# A nanobody against a four helix bundle protein from Hallella

The target, a four helix bundle protein from Hallella: MTEYNAILEKSKRFAVRIVKLYRYLDKTKVPRALSDQILRSGTSIGANAAEAHLAPSSTDFYCKLGISLKEAKETEYWLYVLHGADFIDGRSYESINDDCVEILKILTAILKNRPNRTGKG

The starting nanobody, numbered sequentially along its chain: QVQLQESGGGLVQAGGSLTLSCAVSGLISDLYGTGWFRQAPGKEREFVAAINDMSGSGYYTDSVKGRFTISRDNAKNTVFLQMNSLKPEDTAVYYCAAEGAKGGFFFGRPEGMDYWGQGTQVTVSS

In silico complex, binder last:
């Protein structure tokens, strides 16, 4: 659960950073379709993680974090595309991609180490 | 609302070592990265090293890789630059800088930094 508190904090900061990236892409005339995709996926990580806090069951909690993981993987893909197409430079890419990878590691660890309980509760 | 105070500059012989410190105060929760730039006489300010607030990873310009190490003490809100194997071409004024909420999306570029320190002189004699 300490990891869950970390993901809440990190995903909020990441979402703000994604909005900053979006403003940059808009100013530099990157195709709107690409910018919109990364804005949606990058901000959805935290939105789904926050919803997990209100989950009525353990199953629903991990389901919501699974959605956050999917959104983080999609965001990593769009960052790769933006960098590969020379829309963002290498240092900027490495920095924000490192943020995304940190989130992926935490979410993967939470989901991989889901408590295995005997008996159905 | 963020203040950056450098210290640790000075004169050192080639091959020597020096540690720069950057004390960060004010609205620290606003920061996304903190790092060091340098400016030699007659040249533009250039990136040296930065630490990513989220991952804690350090990033370095090629000419200092393997010689410089950036680190952070979160309890003291202080960022350090350990400079080893110093060369005369490392002579410059070193500035601490931080990217905050208003900055652009440019990690490690001067135009992306919201806050700057006053600078500390590092002089490496041959």
């Amino acid at each position: 659960m300490t990891e869950y508190n970390a993901i809440l904090e990190k995903s909020k900061r990441f979402a703000v950073r994604i909005v900053k990236l979006y403003r940059y892409l808009d100013k530099t005339k990157v195709p709107r379709a690409l910018s919109d995709q990364i804005l949606r996926s990058g901000t959805s990580i935290g939105a789904n993680a926050a919803e997990a806090h209100l989950a009525p069951s353990s199953t629903d909690f991990y389901c919501k974090l699974g959605i956050s993981l999917k959104e983080a993987k999609e965001t990593e893909y769009w960052l790769y595309v933006l960098h590969g197409a020379d829309f963002i430079d290498g240092r900027s890419y490495e920095s924000i991609n490192d943020d995304c990878v940190e989130i992926l590691k935490i979410l993967t660890a939470i989901l991989k180490n889901r408590p295995n309980r005997t008996g159905k509760g | 609302q963020v203040q950056l105070q450098e210290s640790g500059g000075g004169l050192v012989q080639a091959g020597g070592s020096l540690t720069l410190s950057c004390a960060v105060s004010g609205l620290i929760s606003d920061l996304y990265g903190t790092g060091w730039f340098r400016q030699a006489p007659g040249k533009e300010r250039e990136f040296v090293a930065a630490i990513n607030d989220m991952s804690g990873s350090g990033y370095y310009t090629d000419s200092v890789k393997g010689r410089f190490t950036i680190s952070r003490d979160n309890a003291k809100n202080t960022v350090f630059l350990q400079m080893n194997s110093l060369k005369p071409e490392d002579t410059a004024v070193y500035y601490c800088a931080a990217e905050g909420a208003k900055g652009g999306f440019f990690f490690g570029r001067p135009e992306g930094m919201d806050y700057w320190g006053q600078g500390t002189q590092v002089t490496v004699s041959s």

All structures and outcomes described here were computed predictions, and none was measured in the laboratory.

## Candidate 1: F107->L

In the binder's CDR3 loop, F107 rested against target R91 and S95. With leucine in its place, the candidate scored level with the starting design, which remained the current lead. L107 reached only S95, and binder N52 lost a hydrogen bond to that same residue. The aromatic ring appeared dispensable.

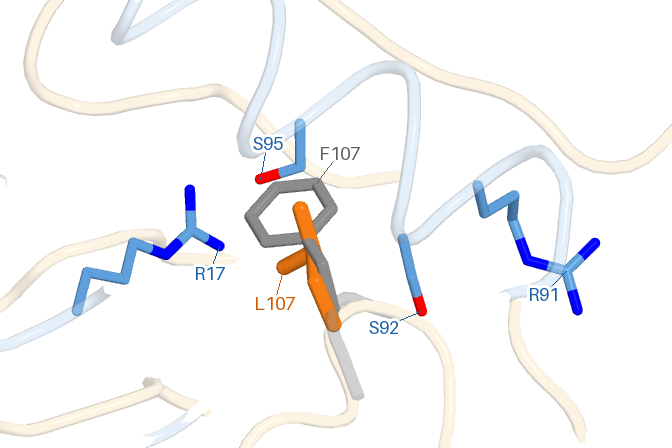
F107->L near target R91, S92 and S95, with the old side chain gray, the new one orange and target residues blue. Here and below, any dashes link polar atoms that lie close in one sampled model; the text counts only contacts that most of the models share.

## Candidate 2: D53->W

Tryptophan replaced D53 of CDR2, an acidic residue that only grazed target R13. This candidate scored above the starting design and became the current lead. W53 found no stable partner, but target R17 gained a salt bridge with binder E99 and packing from binder F105. The benefit may have been indirect, arising from how the loops settled.

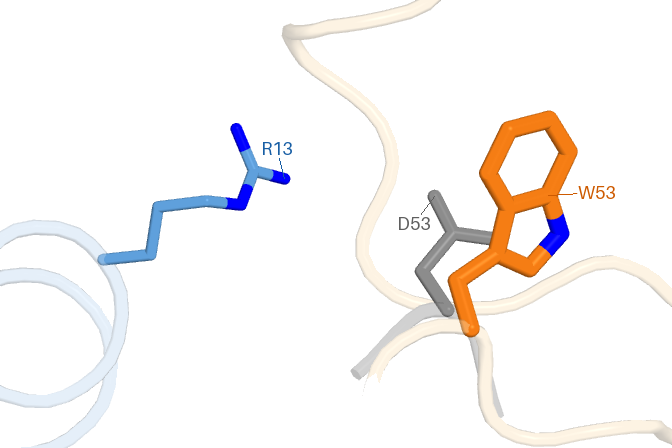
D53->W beside target R13.

## Candidate 3: F105->Y and F106->L

Two CDR3 phenylalanines were replaced: F105, nestled among target R17, L21, Y24, S92 and I96, and F106, which lay against Y24. The candidate scored about the same as the current lead and was not kept. Y105 retained all those partners except R17 and hydrogen-bonded to the S92 backbone, while L106 still met Y24. This largely hydrophobic patch seemed to tolerate conservative exchanges.

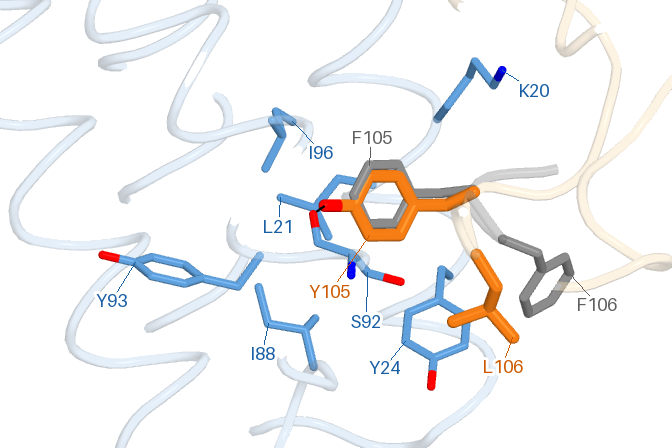
F105->Y and F106->L among target L21, Y24, S92 and I96.

## Candidate 4: Y59->T and A101->G

Both replacements shortened a side chain. Y59 in CDR2 had leaned on target E94 and hydrogen-bonded to D98, while A101 in CDR3 had brushed target K20. The pair scored below the current lead. T59 lost the hydrogen bond and scarcely reached E94, whereas G101 remained marginal. Threonine's hydroxyl probably lacked the reach of tyrosine's, although added flexibility from glycine could also have contributed.

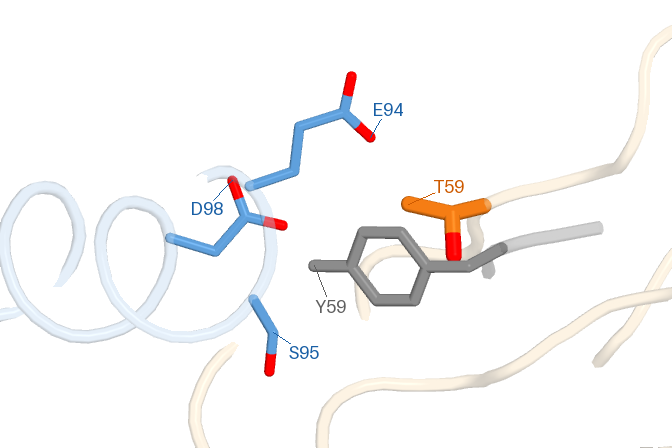
Y59->T beside target E94, S95 and D98.

## Candidate 5: S55->Y

The small S55 of CDR2, in faint contact with target D98, became tyrosine. The result scored far below the current lead. Y55 both packed against and hydrogen-bonded to D98, but binder N52 lost its bond to the backbone of target S95, and binder F105 parted from target R17. Accommodating the ring apparently cost more elsewhere than it gained locally.

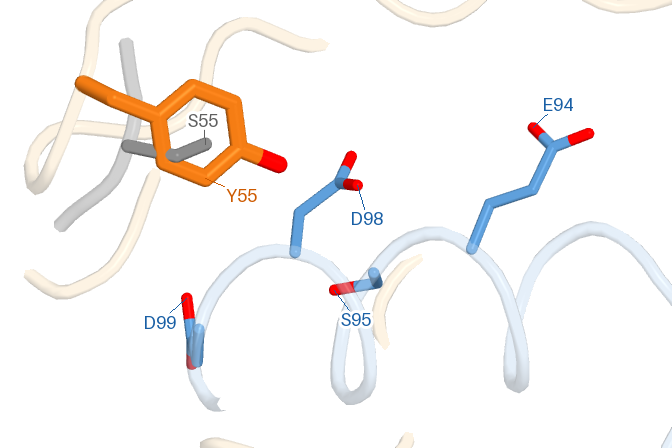
S55->Y near target E94, S95, D98 and D99.

## Candidate 6: G100->S

Serine replaced G100 of CDR3, whose backbone hydrogen-bonded to target K20. The candidate scored below the current lead. The bond survived, so the contacts did not explain the decline. Glycine permits backbone angles that other residues resist, and the loop may have needed that freedom.

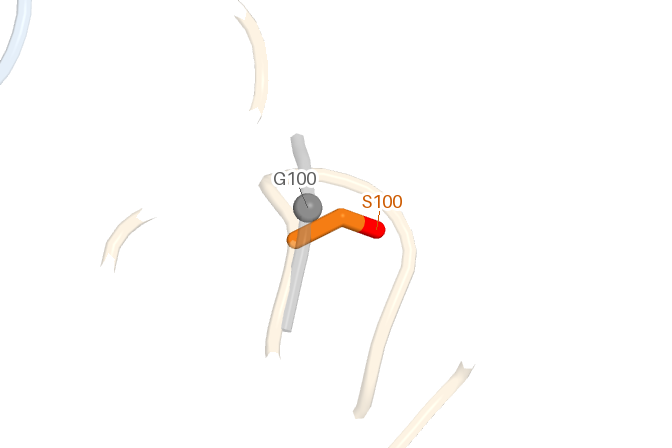
G100->S, with no target residue near enough to be drawn.

## Candidate 7: S55->D, G108->R and R109->P

Before these replacements, S55 in CDR2 had skimmed target D98. In CDR3, G108 had skimmed target R91, and R109 had formed a salt bridge with target D89. The combination scored far below the current lead, and the binder could not be placed reliably. Charge mismatch was a plausible cause: aspartate was introduced near an acid and arginine near a base, while proline removed a salt-bridging side chain.

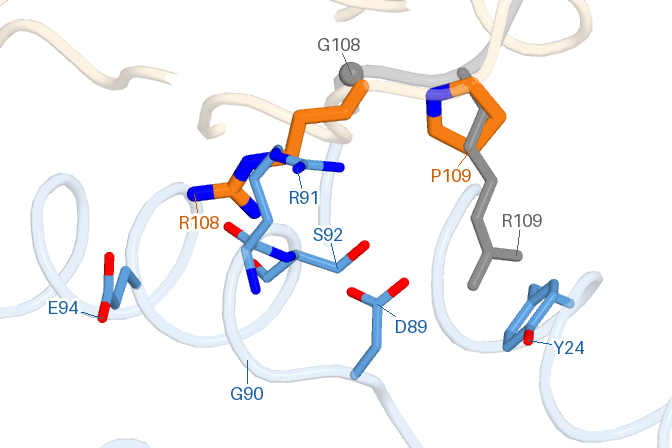
G108->R and R109->P, laid onto the earlier design's pose, near target D89, R91 and S92.

## Candidate 8: M54->D, F105->W and R109->H

M54 of CDR2 had packed against target K10 and D99. In CDR3, F105 had occupied the patch around target L21 and Y24, and R109 had paired with target D89. Replacing all three gave a candidate that scored far below the current lead. No trustworthy binding geometry emerged. An acid near D99, an oversized ring and a lost positive charge were all possible causes, and they could not be separated.

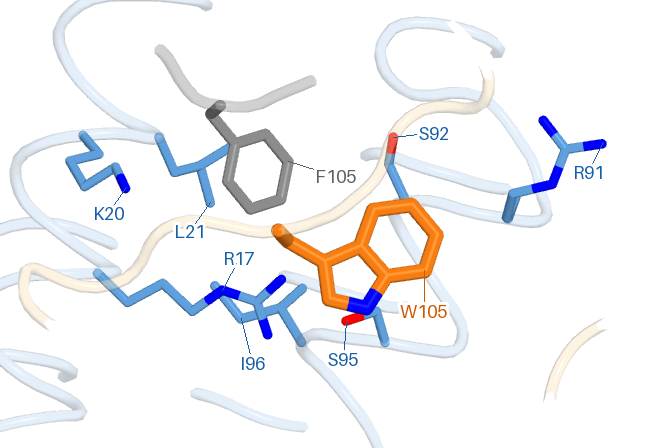
F105->W, superimposed on the earlier design's pose, among target R17, K20, L21, S92 and I96.

## Candidate 9: S29->K, F105->M and F107->Y

In CDR1, the backbone of S29 had bonded to target R13. In CDR3, F105 had touched target R17, L21, Y24, S92 and I96, and F107 had touched R91 and S95. Together the replacements scored far below the current lead.

K29 preserved the backbone bond, and Y107 kept only S95. M105 met target K20, L21 and I96 but gave up R17, Y24 and S92. New contacts from binder G104 to target K20 and binder F106 to target S92 did not compensate. A flexible methionine may have filled the patch less well than a flat ring, though its effect was not isolated.

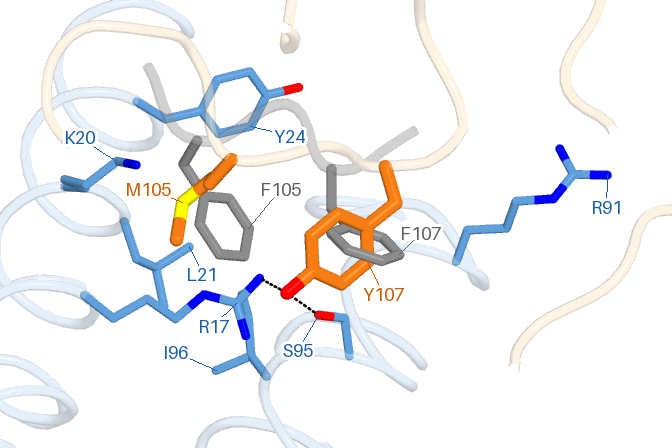
F105->M and F107->Y with target L21, Y24, R91, S95 and I96.

## Candidate 10: L31->Q and Y32->Q

Glutamine replaced two CDR1 residues. L31 had bonded through its backbone to target R13, while Y32 had lain across R13, V16 and R17 and hydrogen-bonded to the R13 backbone. This variant scored below the current lead. Q31 kept its bond, but Q32 touched only R17. Binder S29 lost its bond to R13, and binder E99 its salt bridges to target R17 and K20, although binder F105 gained target I88. The tyrosine had perhaps helped to organize the surrounding polar contacts.

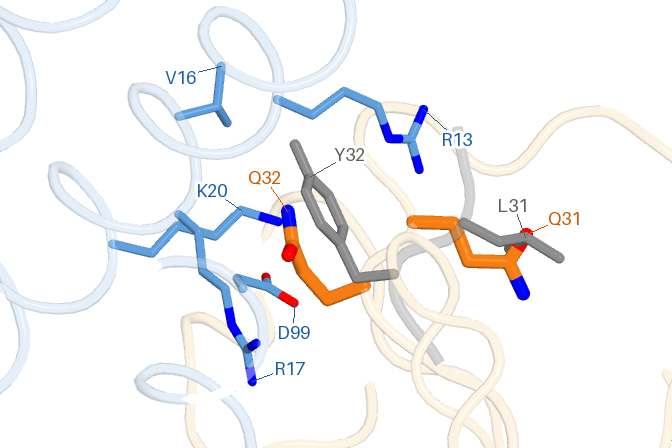
L31->Q and Y32->Q facing target R13, V16, R17 and K20.

## Candidate 11: D30->N and G100->R

D30 of CDR1 had made glancing contact with target R13, and G100 of CDR3 had offered its backbone to target K20. Once both were replaced, the candidate scored far below the current lead. Its position on the target was uncertain. Removing an acid and adding a base probably suited this positively charged surface poorly, and the loop again lost its glycine.

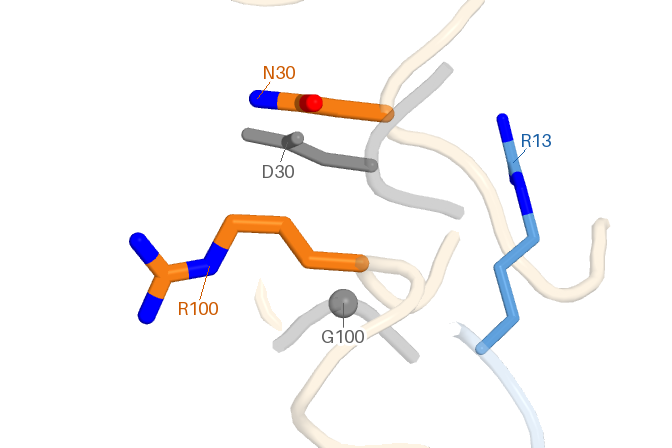
D30->N and G100->R with target R13.

## Candidate 12: I28->T, L31->I and M54->I

In CDR1, I28 had no lasting target contact, and L31 had a backbone bond to target R13. M54 in CDR2 lay against target K10 and D99. The candidate scored above the current lead, and all three replacements were carried forward.

I54 extended its packing to target R13, F14 and E102 and formed a backbone bond to K10, while neighboring binder S55 gained hydrogen bonds to target D99. The backbones of T28 and I31 both bonded to R13, though binder S29 let go of it and binder F105 left target R17. The branched isoleucine may have fitted more snugly between the helices, but the credit belonged to the set.

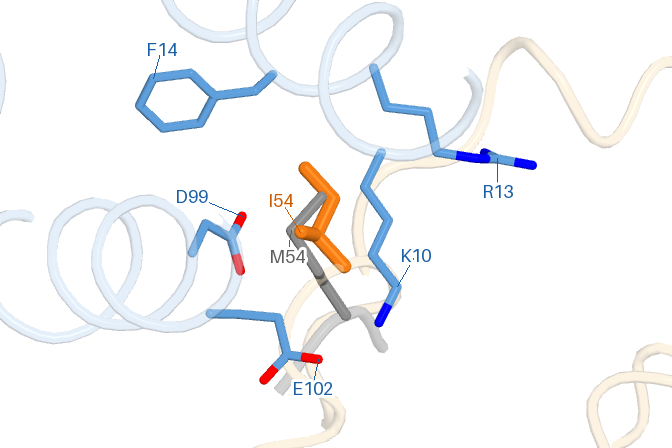
M54->I among target K10, R13, F14, D99 and E102.

## Candidate 13: A101->P and G108->E

Both replacements fell in CDR3, where A101 had a backbone bond to target R23 and G108 hardly reached target R91. The pair scored far above the current lead and took its place.

P101 kept the R23 bond and added packing against target V16, while E108 formed a salt bridge with R91. In CDR1, S29 regained target R13, D30 met V16 and Y32 hydrogen-bonded to target K20. Binder E99 lost its salt bridge to K20, and binder F107 a backbone bond to target S92. Loop stiffening by proline and charge pairing by glutamate were both plausible contributors.

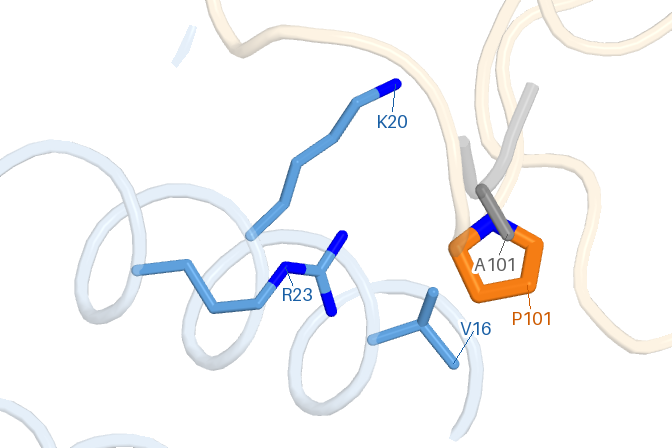
A101->P beside target V16, K20 and R23.

## Candidate 14: S55->Y

S55 of CDR2, which by now packed against target D98 and hydrogen-bonded to D99 through both backbone and side chain, was changed to tyrosine. The candidate scored far below the current lead. Y55 reached target K10, D99, E102 and I103, but the whole binder shifted. Despite some new contacts, binder T28 lost its bond to target R13, and binder D30 and Y32 came away from target V16. In both backgrounds, the ring seemed too large to fit without disturbing other contacts.

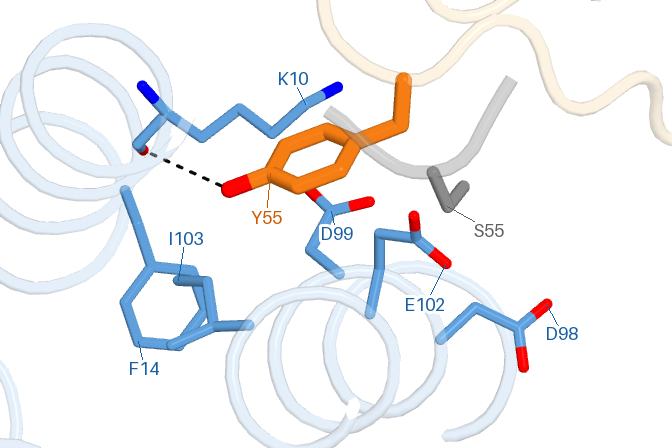
S55->Y with target K10, D98, D99, E102 and I103.

## Candidate 15: K102->N

Asparagine replaced K102 of CDR3, which had only a slight contact with target R23. It scored on a par with the current lead and was not adopted. N102 was equally peripheral, suggesting that the lysine's charge mattered little.

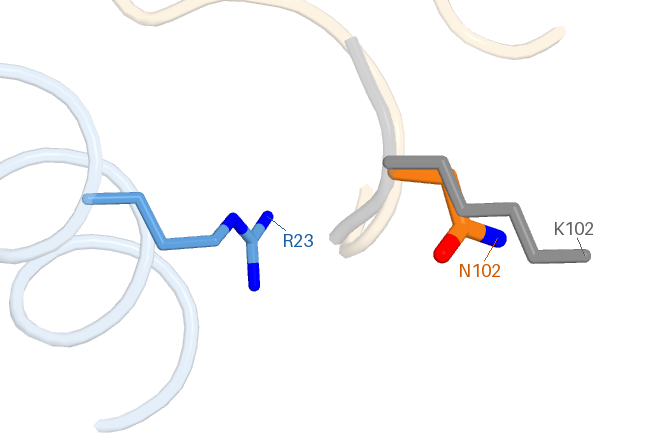
K102->N near target R23.

## Candidate 16: Y32->F, S55->T and E99->Y

Y32 of CDR1 had covered target R13, V16, R17 and K20 and hydrogen-bonded to K20. S55 of CDR2 had engaged target D98 and D99, and E99 of CDR3 had lightly touched R17 and K20. With all three replaced, the design scored far below the current lead.

F32 retained only R13 and V16, and T55 only D98. Binder N52 also lost its hydrogen bonds to target S95. Y99 packed against R17 and K20 and bonded to R17, without making up the difference. The missing hydroxyl at position 32 and the extra methyl at 55 may each have disrupted a polar network.

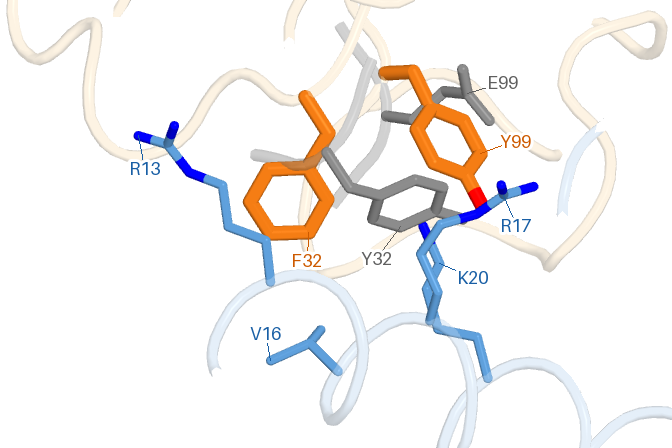
Y32->F and E99->Y facing target R13, V16, R17 and K20.

## The resulting design

Candidate 13 was the best overall and scored far above the starting nanobody, with a confidently predicted interface. It carried I28->T, L31->I, D53->W, M54->I, A101->P and G108->E.

Its sequence: QVQLQESGGGLVQAGGSLTLSCAVSGLTSDIYGTGWFRQAPGKEREFVAAINWISGSGYYTDSVKGRFTISRDNAKNTVFLQMNSLKPEDTAVYYCAAEGPKGGFFFERPEGMDYWGQGTQVTVSS

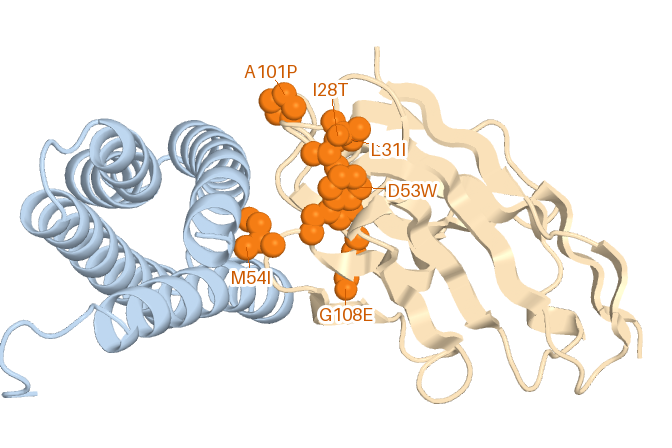
The final complex, with the target pale blue, the binder pale orange and side chains that differ from the start as orange spheres.

## What the predictions favored

Along the target's basic helix, the predictions favored backbone hydrogen bonds, from binder positions 28, 29 and 31 to R13 and from G100 and P101 to K20 and R23, respectively. Binder Y32 supplied both a ring and a hydroxyl there. The hydrophobic anchors were isoleucine at binder position 54, against target F14 and I103, and phenylalanine or tyrosine at 105, against target L21 and Y24.

The target's S95, D98 and D99 were best served by the hydrogen-bonding side chains of binder N52, a small S55 and a long Y59. An acid at binder position 108, introduced together with P101, complemented target R91. Binder positions 102, 106 and 107 tolerated modest changes.

The predictions disfavored bulk at binder position 55 and the loss of glycine at 100. With less certainty, because the replacements came in groups, they also argued against removing the rings at 32, 59 or 105, giving up R109, and placing like charges opposite one another. New local contacts were not enough when the rest of the interface paid for them.